Substitutions in a nanobody designed against PTS sugar transporter subunit IIA from Collinsella

Target sequence: MLKRLDIAAATASLAQRAQRAIADRGDAPEVAGPVPECHVATDQSLADRDGALDFIARRAVELGLAHDANELKEALLRREVEGTTGMMDGFAIPHAKAETIECVSVLVVKDADGIEGWDTMDELPVHVAIALLVPVSHGAAAHLRLLSKLADALMDEGFRASVKSSDDPEEIASLVTARFV

Starting nanobody (both chains numbered sequentially, without an antibody numbering scheme): QVQLQESGGGLVQAGGSLRLSCAASGSTISTYLVGWYRQAPGKEREFVAGINALGYTNYADSVKGRFTISRDNAKNTVYLQMNSLKPEDTAVYYCAVLTGGGYLPVPRSADYYDYWGQGTQVTVSS

Predicted complex (target, then binder):
């Protein structure tokens, strides 16, 4: 019995394994690619942090970026337990490095009503989660450089305002992509 | 580039207190994320506490409520106040900085930190 999803996941995994081998040598440039429009989900209604992380994990599997949604959700939750990924001004940067992750990926999830139960530095609700998913094959330095770019982007008021005011996934994807190149 | 010097270690009786300092030179620390780690003989280096450039902190479960991390950017120094010390706290204590991601939520893995101090010994006698 042939499964179309299994074939697509295997194909994506082969290409991503090649990128992983390059990164593991420790001299490869930072992996920075465009964020596809399909990685951006606007107009969501997420009950709480756990619901948002569940949505991110399921979406990642649907897109072929990970192969086990429960494993990915657990990895995201483990990172939250070590210290919240909630930032300020309505943003969070959930992230995980896990076996189930096939390639370096960024996903954006936007909920205009706010996501409850996500502790933040300024005690305001999270409205935008920018998730960074990294395969275990990536070195800590490469993972850190990607996280640092995302955190630095969030210190830019213009970037935050532009992402919060837009409901256009293509525009949001472009804004985020520009911060990684 | 940045150089880190820990101080304030020593011998203390259980229940006592020590304050460790991590003084930075060669670069200002105000935009850096700073972590404290410790390593006991025969054990892996473990996360103790961290503070990011915005003042957000994270603590290992074993030290919550007893240890307090703080920063004084004017003195280019980070402190670890250690109260209610236990023999299990005996270790070499290291400070480390992350220079390129000072606003990140504090990471626990030592692999993220760019520069390390030489360490200061803390010995807690029973």
């Amino acid at each position: 019995m042939l499964k179309r999803l299994d074939i697509a996941a295997a194909t994506a995994s082969l290409a991503q394994r090649a990128q992983r081998a390059i990164a593991d040598r420790g001299d490869a440039p930072e992996v920075a690619g465009p964020v596809p429009e399909c990685h951006v989900a606007t107009d969501q209604s997420l009950a709480d942090r756990d619901g948002a992380l569940d949505f991110i994990a399921r979406r990642a599997v649907e897109l072929g970026l990970a192969h086990d949604a429960n494993e990915l959700k657990e990895a995201l939750l483990r990172r939250e337990v070590e210290g919240t990924t909630g930032m300020m001004d309505g943003f969070a940067i959930p992230h995980a490095k896990a076996e189930t992750i096939e390639c370096v990926s960024v996903l954006v999830v936007k909920d205009a009503d706010g996501i409850e139960g996500w502790d933040t530095m300024d005690e305001l609700p999270v409205h935008v989660a920018i998730a960074l998913l990294v395969p275990v094959s990536h070195g800590a330095a490469a993972h850190l450089r990607l996280l640092s770019k995302l955190a630095d982007a969030l210190m830019d008021e213009g970037f935050r305002a532009s992402v919060k005011s837009s409901d256009d996934p293509e525009e949001i994807a472009s804004l985020v992509t520009a911060r990684f190149v | 580039q940045v150089q880190l010097q820990e101080s304030g270690g020593g011998l203390v009786q259980a229940g006592g207190s020590l304050r460790l300092s991590c003084a930075a030179s060669g670069s200002t620390i105000s935009t850096y994320l700073v972590g404290w780690y410790r390593q006991a003989p025969g054990k892996e280096r473990e996360f103790v506490a961290g503070i990011n450039a915005l003042g957000y902190t994270n603590y290992a479960d074993s030290v919550k409520g007893r240890f307090t991390i703080s920063r004084d950017n004017a003195k280019n120094t980070v402190y670890l106040q250690m109260n209610s010390l236990k023999p299990e706290d005996t270790a070499v204590y290291y400070c480390a900085v992350l220079t390129g991601g000072g606003y990140l939520p504090v990471p626990r893995s030592a692999d993220y930190y760019d520069y390390w101090g030489q360490g200061t010994q803390v010995t807690v006698s029973s």

All structures and binding effects described here were inferred by computation, not observed in experiments.

Trial 1. The binder received Tyr56→Phe + Gly100→Val. In CDR2, Tyr56 lay against target Met121; in CDR3, Gly100's backbone hydrogen-bonded to target Ser148. Predicted binding was stronger, and this became the parent sequence. Phe56 kept the methionine contact, which apparently needed no hydroxyl, while Val100 only grazed target Leu144 and Ser148. The contacts did not explain the gain.

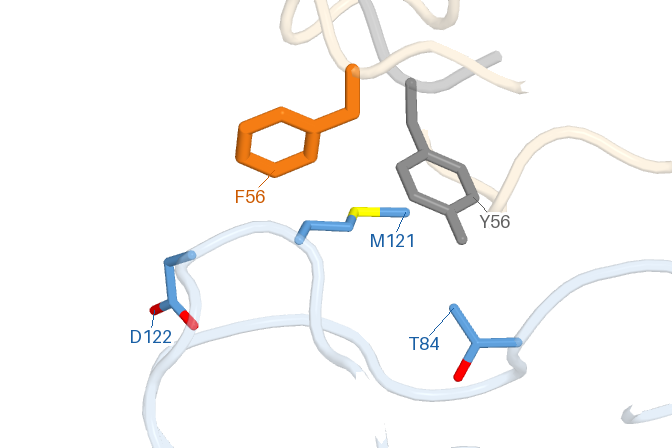
Tyr56→Phe near target Thr84, Met121 and Asp122, with the old side chain gray, the new one orange and target residues blue. In every panel, a dashed line is a polar contact in that particular model; the text goes by what most predictions agree on, which may be fewer bonds.

Trial 2. Leu98→Ser + Arg108→His altered CDR3, where Leu98 touched target Leu144 and Arg108 rested on target Glu82, hydrogen-bonding to its backbone. The calculation favored the pair, and both were kept. His108 preserved those contacts, while Ser98 scarcely reached Leu144. Binder Val100 now leaned on Leu144 and bonded through its backbone to target Ser148, perhaps given room by the smaller serine.

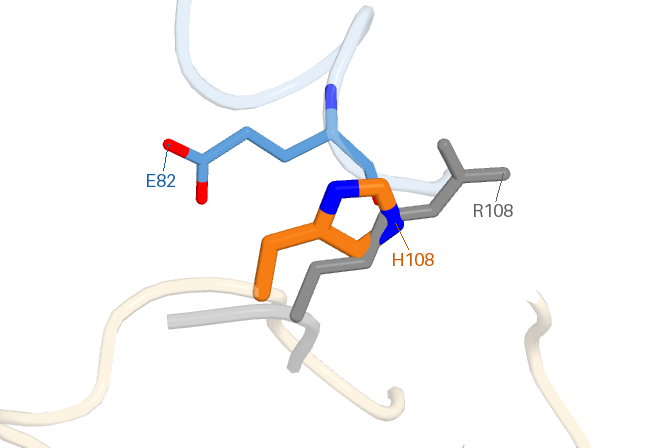
Arg108→His beside target Glu82.

Trial 3. Next came Asn58→Asp + Asp114→Glu. CDR2's Asn58 hydrogen-bonded to the target's Glu82 backbone; CDR3's Asp114 had no steady partner. The variant was predicted to bind better and became the parent sequence. Asp58 gave up the bond, but Glu114 reached target Leu144, plausibly through its extra methylene. Binder Tyr103 also gained target Asp152, while binder Pro105 gained Thr84 and lost Ile93 and a bond to Arg79.

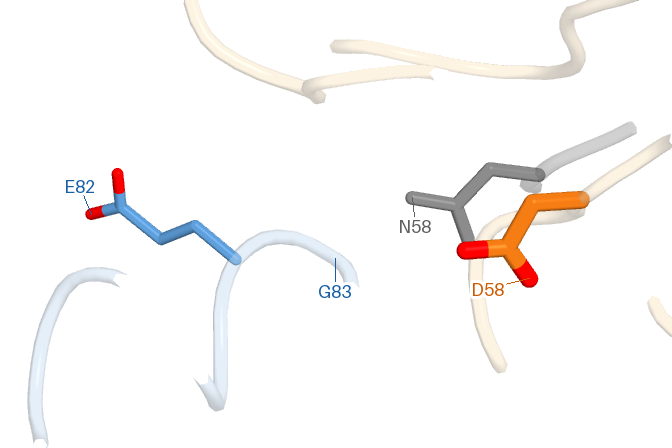
Asn58→Asp near target Glu82 and Gly83.

Trial 4. Gly101→Glu + Tyr103→Pro replaced a CDR3 glycine that brushed target Ser148 and a tyrosine lying on target Asp152 and Met155. Predicted binding was far weaker. The binder shifted, with Glu101 meeting target Leu144 and Pro103 meeting Leu14 and Met155, while binder Leu54 left Met155. Removing a glycine and adding a proline may have restricted the loop's shape.

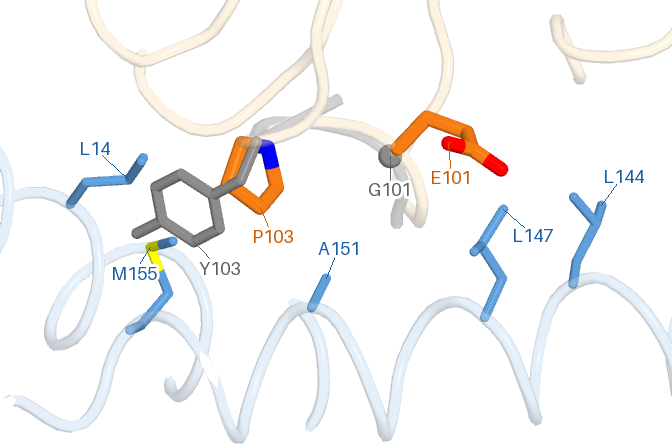
Gly101→Glu + Tyr103→Pro near target Leu14, Leu144 and Met155, with the old binder overlaid on the new pose.

Trial 5. In Tyr103→Arg + Pro105→Tyr, the tyrosine on target Asp152 and Met155 was exchanged along with a proline nestled among target Thr84, Thr85, Met87 and Met121. This was strongly disfavored by the calculation, and no reliable binding arrangement emerged. A bulky ring may not have fitted the proline's niche, or arginine may have suited the methionine surface poorly.

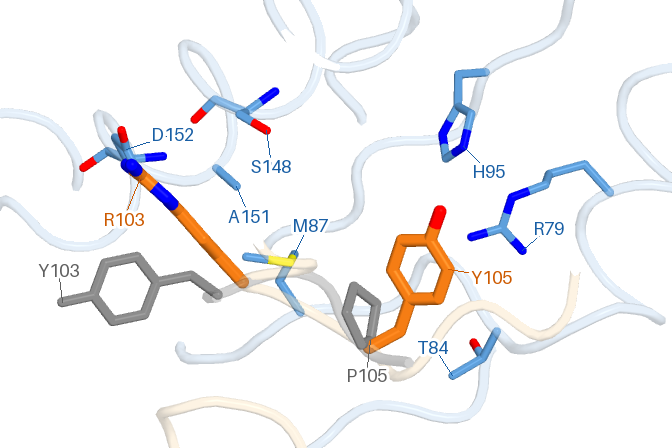
Tyr103→Arg + Pro105→Tyr overlaid on the parent sequence's pose, near target Thr84, Met87 and Asp152.

Trial 6. Leu104→Ile + Pro107→Tyr changed two CDR3 residues, the first resting on target Leu147, the second skimming target Arg79 and Glu82. The result was expected to be a much weaker binder. Ile104 touched Leu144 and Leu147, and Tyr107 lay on Arg79, but binder Tyr112 traded its Arg79 hydrogen bond for one to His143, and binder Tyr103 lost Asp152. Branching nearer the backbone, or losing proline's rigidity, may have unsettled the loop.

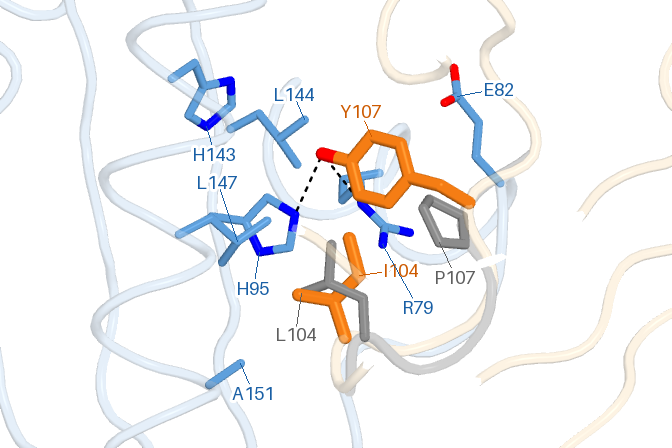
Leu104→Ile + Pro107→Tyr near target Arg79, Leu144 and Leu147.

Trial 7. The binder took Asp58→Leu + Tyr103→Gly + Pro105→Arg + Tyr112→Trp. Asp58 had grazed target Gly83, Tyr103 had covered Asp152 and Met155, and Pro105 had occupied its threonine and methionine niche. CDR3's Tyr112 had touched target Leu147 and hydrogen-bonded to Arg79 and His95. The combination was predicted to be severely damaging. The binder could not be placed with confidence, probably because several anchors went at once.

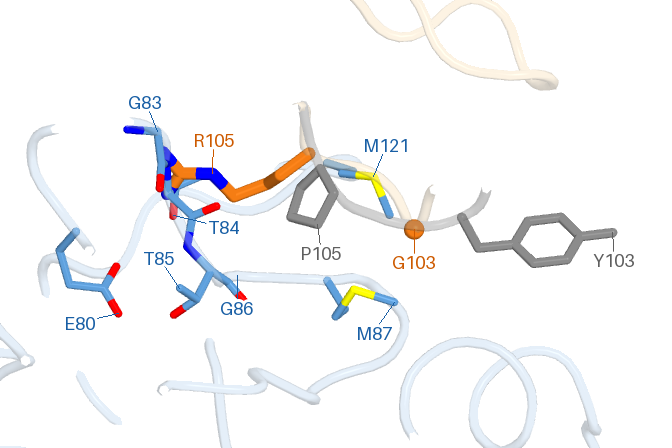
Pro105→Arg + Tyr103→Gly overlaid on the parent sequence's pose, near target Thr84, Thr85, Met87 and Met121.

Trial 8. Phe56→Leu + Val106→Thr replaced the ring on target Met121 and a CDR3 valine at the fringe of target Glu82 and Gly83. The variant was predicted to bind far worse. Leu56 still touched Met121, and Thr106 remained marginal. Methionine often pairs well with aromatic rings, but such small contact changes left the size of the loss unexplained.

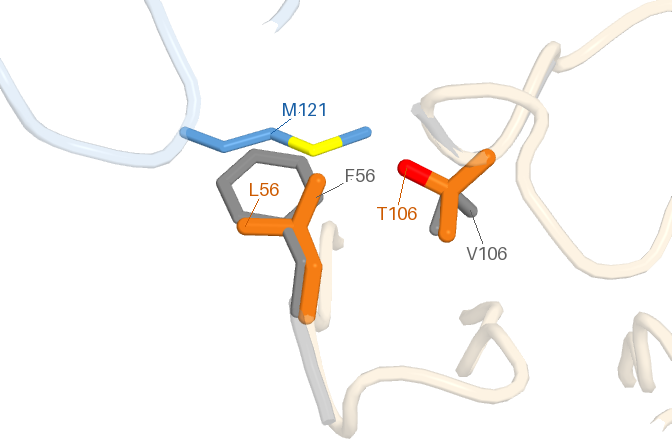
Phe56→Leu + Val106→Thr, with target Met121 drawn.

Trial 9. Asp58→Thr + Leu104→Phe involved the aspartate just reaching target Gly83 and the leucine on target Leu147. The calculation heavily disfavored them. Thr58 found no steady partner, and Phe104 touched Leu147 and Ala151. However, binder Tyr103 lost target Asp152 and binder Glu114 lost Leu144, suggesting that the larger ring may have displaced other parts of CDR3.

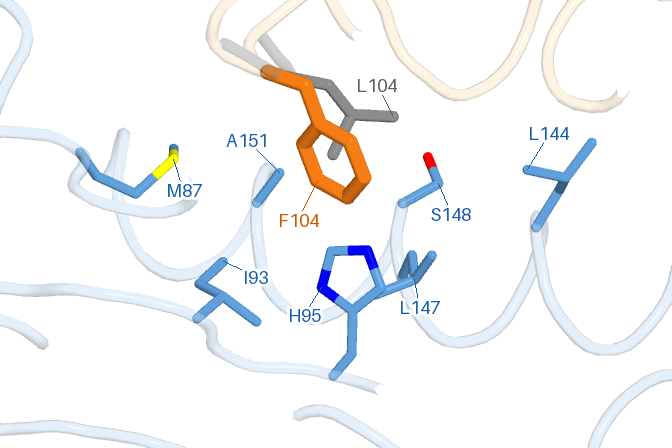
Leu104→Phe near target Leu144, Leu147 and Ala151.

Trial 10. Ser98→Arg + Leu104→Phe enlarged both the serine at the edge of target Leu144 and the leucine on target Leu147. Predicted binding was again much weaker. Arg98 lay on Leu144 and hydrogen-bonded to Ser148, but binder Val100 lost its Leu144 contact and Ser148 bond, as though arginine had taken its place. Phe104 sat against target His95 instead of Leu147.

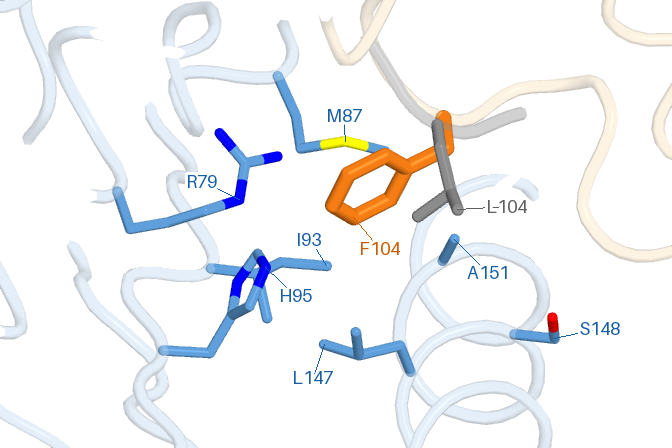
Leu104→Phe near target His95 and Leu147.

Trial 11. With Leu104→Pro + Glu114→Tyr, the binder's contacts with target Leu147 and Leu144, respectively, were both altered. The pair was predicted to be highly damaging, and the modelled complex was unreliable. A proline immediately before binder Pro105 could have distorted CDR3, though the tyrosine may have contributed.

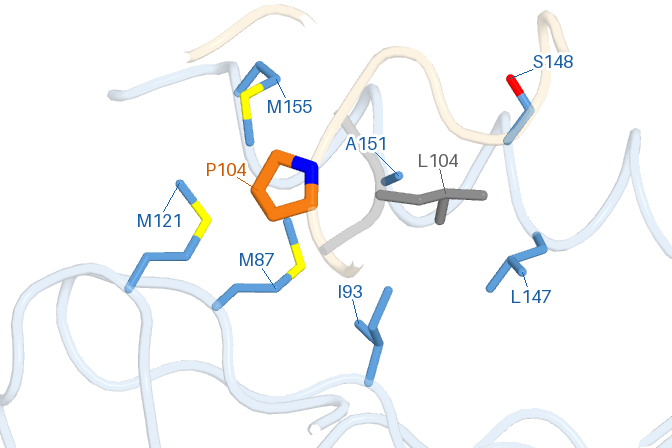
Leu104→Pro near target Met87, Leu147 and Ala151.

Trial 12. Phe56→Leu + Tyr103→Asn exchanged the aromatic residues on target Met121 and on target Asp152 and Met155. A weaker binder was expected. Leu56 stayed on Met121, while Asn103 touched Ala151 and Met155 and hydrogen-bonded to Asp152. That bond apparently did not make up for losing the rings. The milder loss than in trial 8 hinted that Val106→Thr had mattered there.

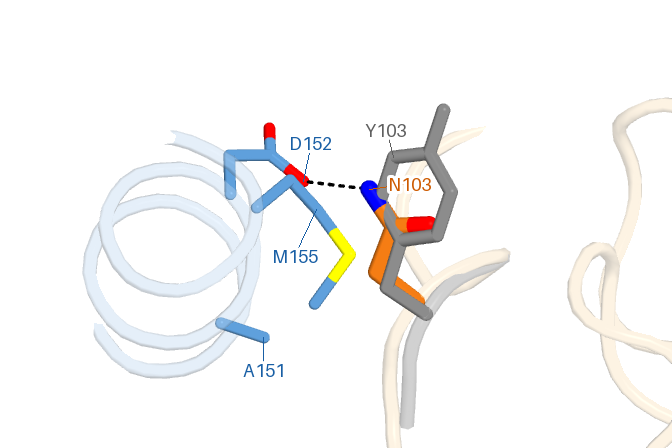
Tyr103→Asn beside target Ala151, Asp152 and Met155.

Trial 13. Phe56→Leu + Pro105→Tyr changed two residues that shared target Met121, the proline also contacting Thr84, Thr85 and Met87. Predicted binding was far weaker, with no dependable placement of the binder. Variants carrying Leu56 had retained a placement in trials 8 and 12, so the likelier cause was tyrosine crowding the proline's niche.

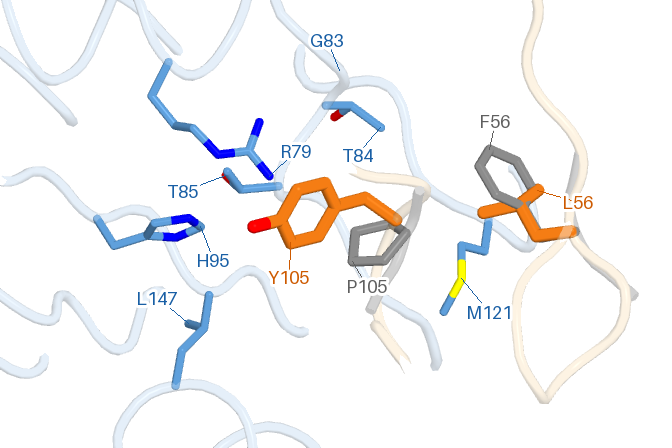
Phe56→Leu + Pro105→Tyr overlaid on the parent sequence's pose, near target Thr84, Thr85 and Met121.

Trial 14. Val100→Ile + Pro107→Gln lengthened the valine on target Leu144 and Ser148 and replaced the proline skimming Arg79 and Glu82. This variant was predicted to bind much worse. Ile100 kept the backbone bond to Ser148 and reached Arg145, and Gln107 hydrogen-bonded to Arg79. Yet binder Tyr103 lost Asp152 and binder Tyr112 lost Leu147. As in trial 6, Pro107 may have mattered mainly for loop shape.

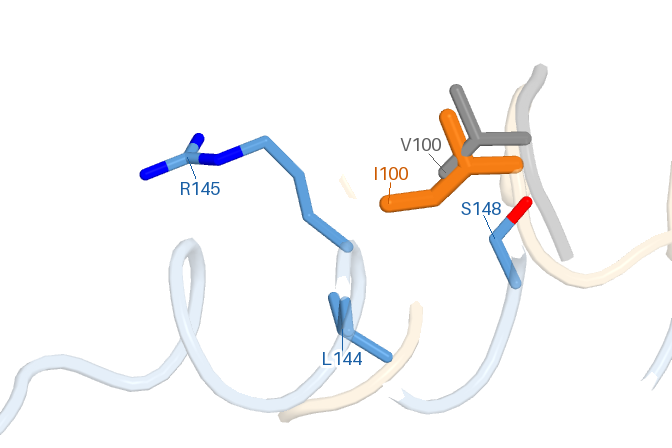
Val100→Ile near target Leu144, Arg145 and Ser148.

Trial 15. The substitutions were Thr31→Glu + Phe56→Tyr + Tyr103→Phe + His108→Arg. CDR1's Thr31 had no steady partner, Phe56 touched target Met121, Tyr103 touched Asp152 and Met155, and His108 lay on Glu82 and Gly83. The set was predicted to be advantageous and became the parent sequence. Glu31 formed a salt bridge with target Arg20 and touched Ser13 and Gln16. Phe103 added Ala10, Ser13, Leu14, Arg17 and Ala151 to the tyrosine's contacts, while the two reversions kept their main partners. Charge pairing and easier burial of a ring lacking a hydroxyl were plausible contributors, though neither was isolated.

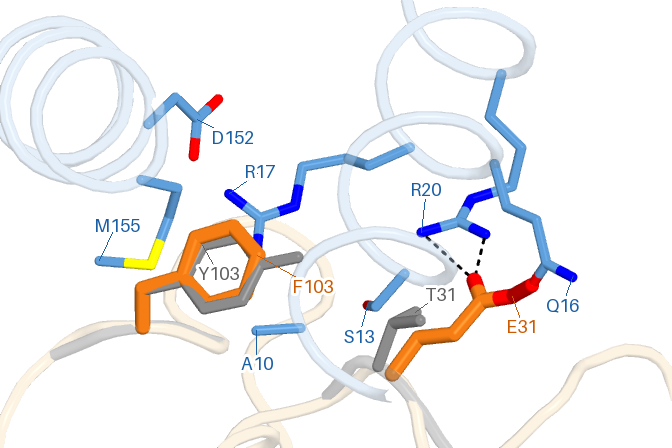
Tyr103→Phe + Thr31→Glu near target Ser13, Arg17, Arg20 and Met155, with the old binder overlaid on the new pose.

Trial 16. Leu54→Glu + Phe103→Tyr changed that broadly contacting ring and a CDR2 leucine, which touched target Leu5, Ala10, Met121 and Met155 and shared a backbone hydrogen bond with Asp6. The calculation strongly disfavored the pair. The binder shifted, both new residues retained only Met155, and binder Glu31 lost its salt bridge. A charge and a hydroxyl were probably costly to bury against this largely nonpolar surface.

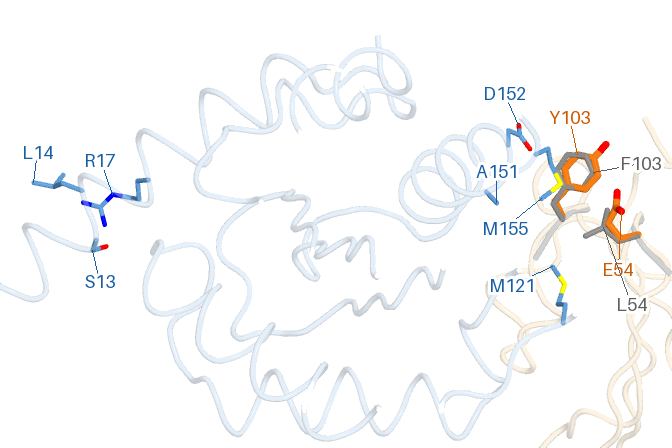
Phe103→Tyr + Leu54→Glu near target Leu14, Met121 and Met155.

The best design overall came from trial 15. It was predicted to bind far better than the start and carried Thr31→Glu + Asn58→Asp + Leu98→Ser + Gly100→Val + Tyr103→Phe + Asp114→Glu.

Final sequence: QVQLQESGGGLVQAGGSLRLSCAASGSTISEYLVGWYRQAPGKEREFVAGINALGYTDYADSVKGRFTISRDNAKNTVYLQMNSLKPEDTAVYYCAVSTVGGFLPVPRSADYYEYWGQGTQVTVSS

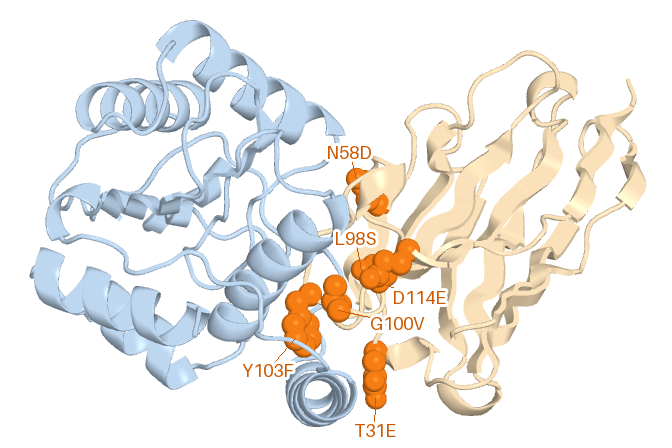
The final complex, with the target pale blue, the binder pale orange and side chains differing from the start as orange spheres.

The predictions favored a nonpolar center on the binder: Leu54 and Phe103 around target Ala10 and Met155, Leu104 on Leu147, compact Pro105 by Met87, and Val100 on Leu144 with a small neighbor at 98. Either Tyr or Phe at binder position 56 suited target Met121. Around this center they favored Glu31 opposite target Arg20, Tyr112 bonding to Arg79 and His95, Arg or His at 108 against Glu82, and Glu114 reaching Leu144.

They disfavored variants that put charge at binder position 54, removed the ring at 56 or 103, or replaced Leu104, Pro105 or Pro107, even when new contacts appeared. Since substitutions were always combined, these preferences for individual positions remained inferences.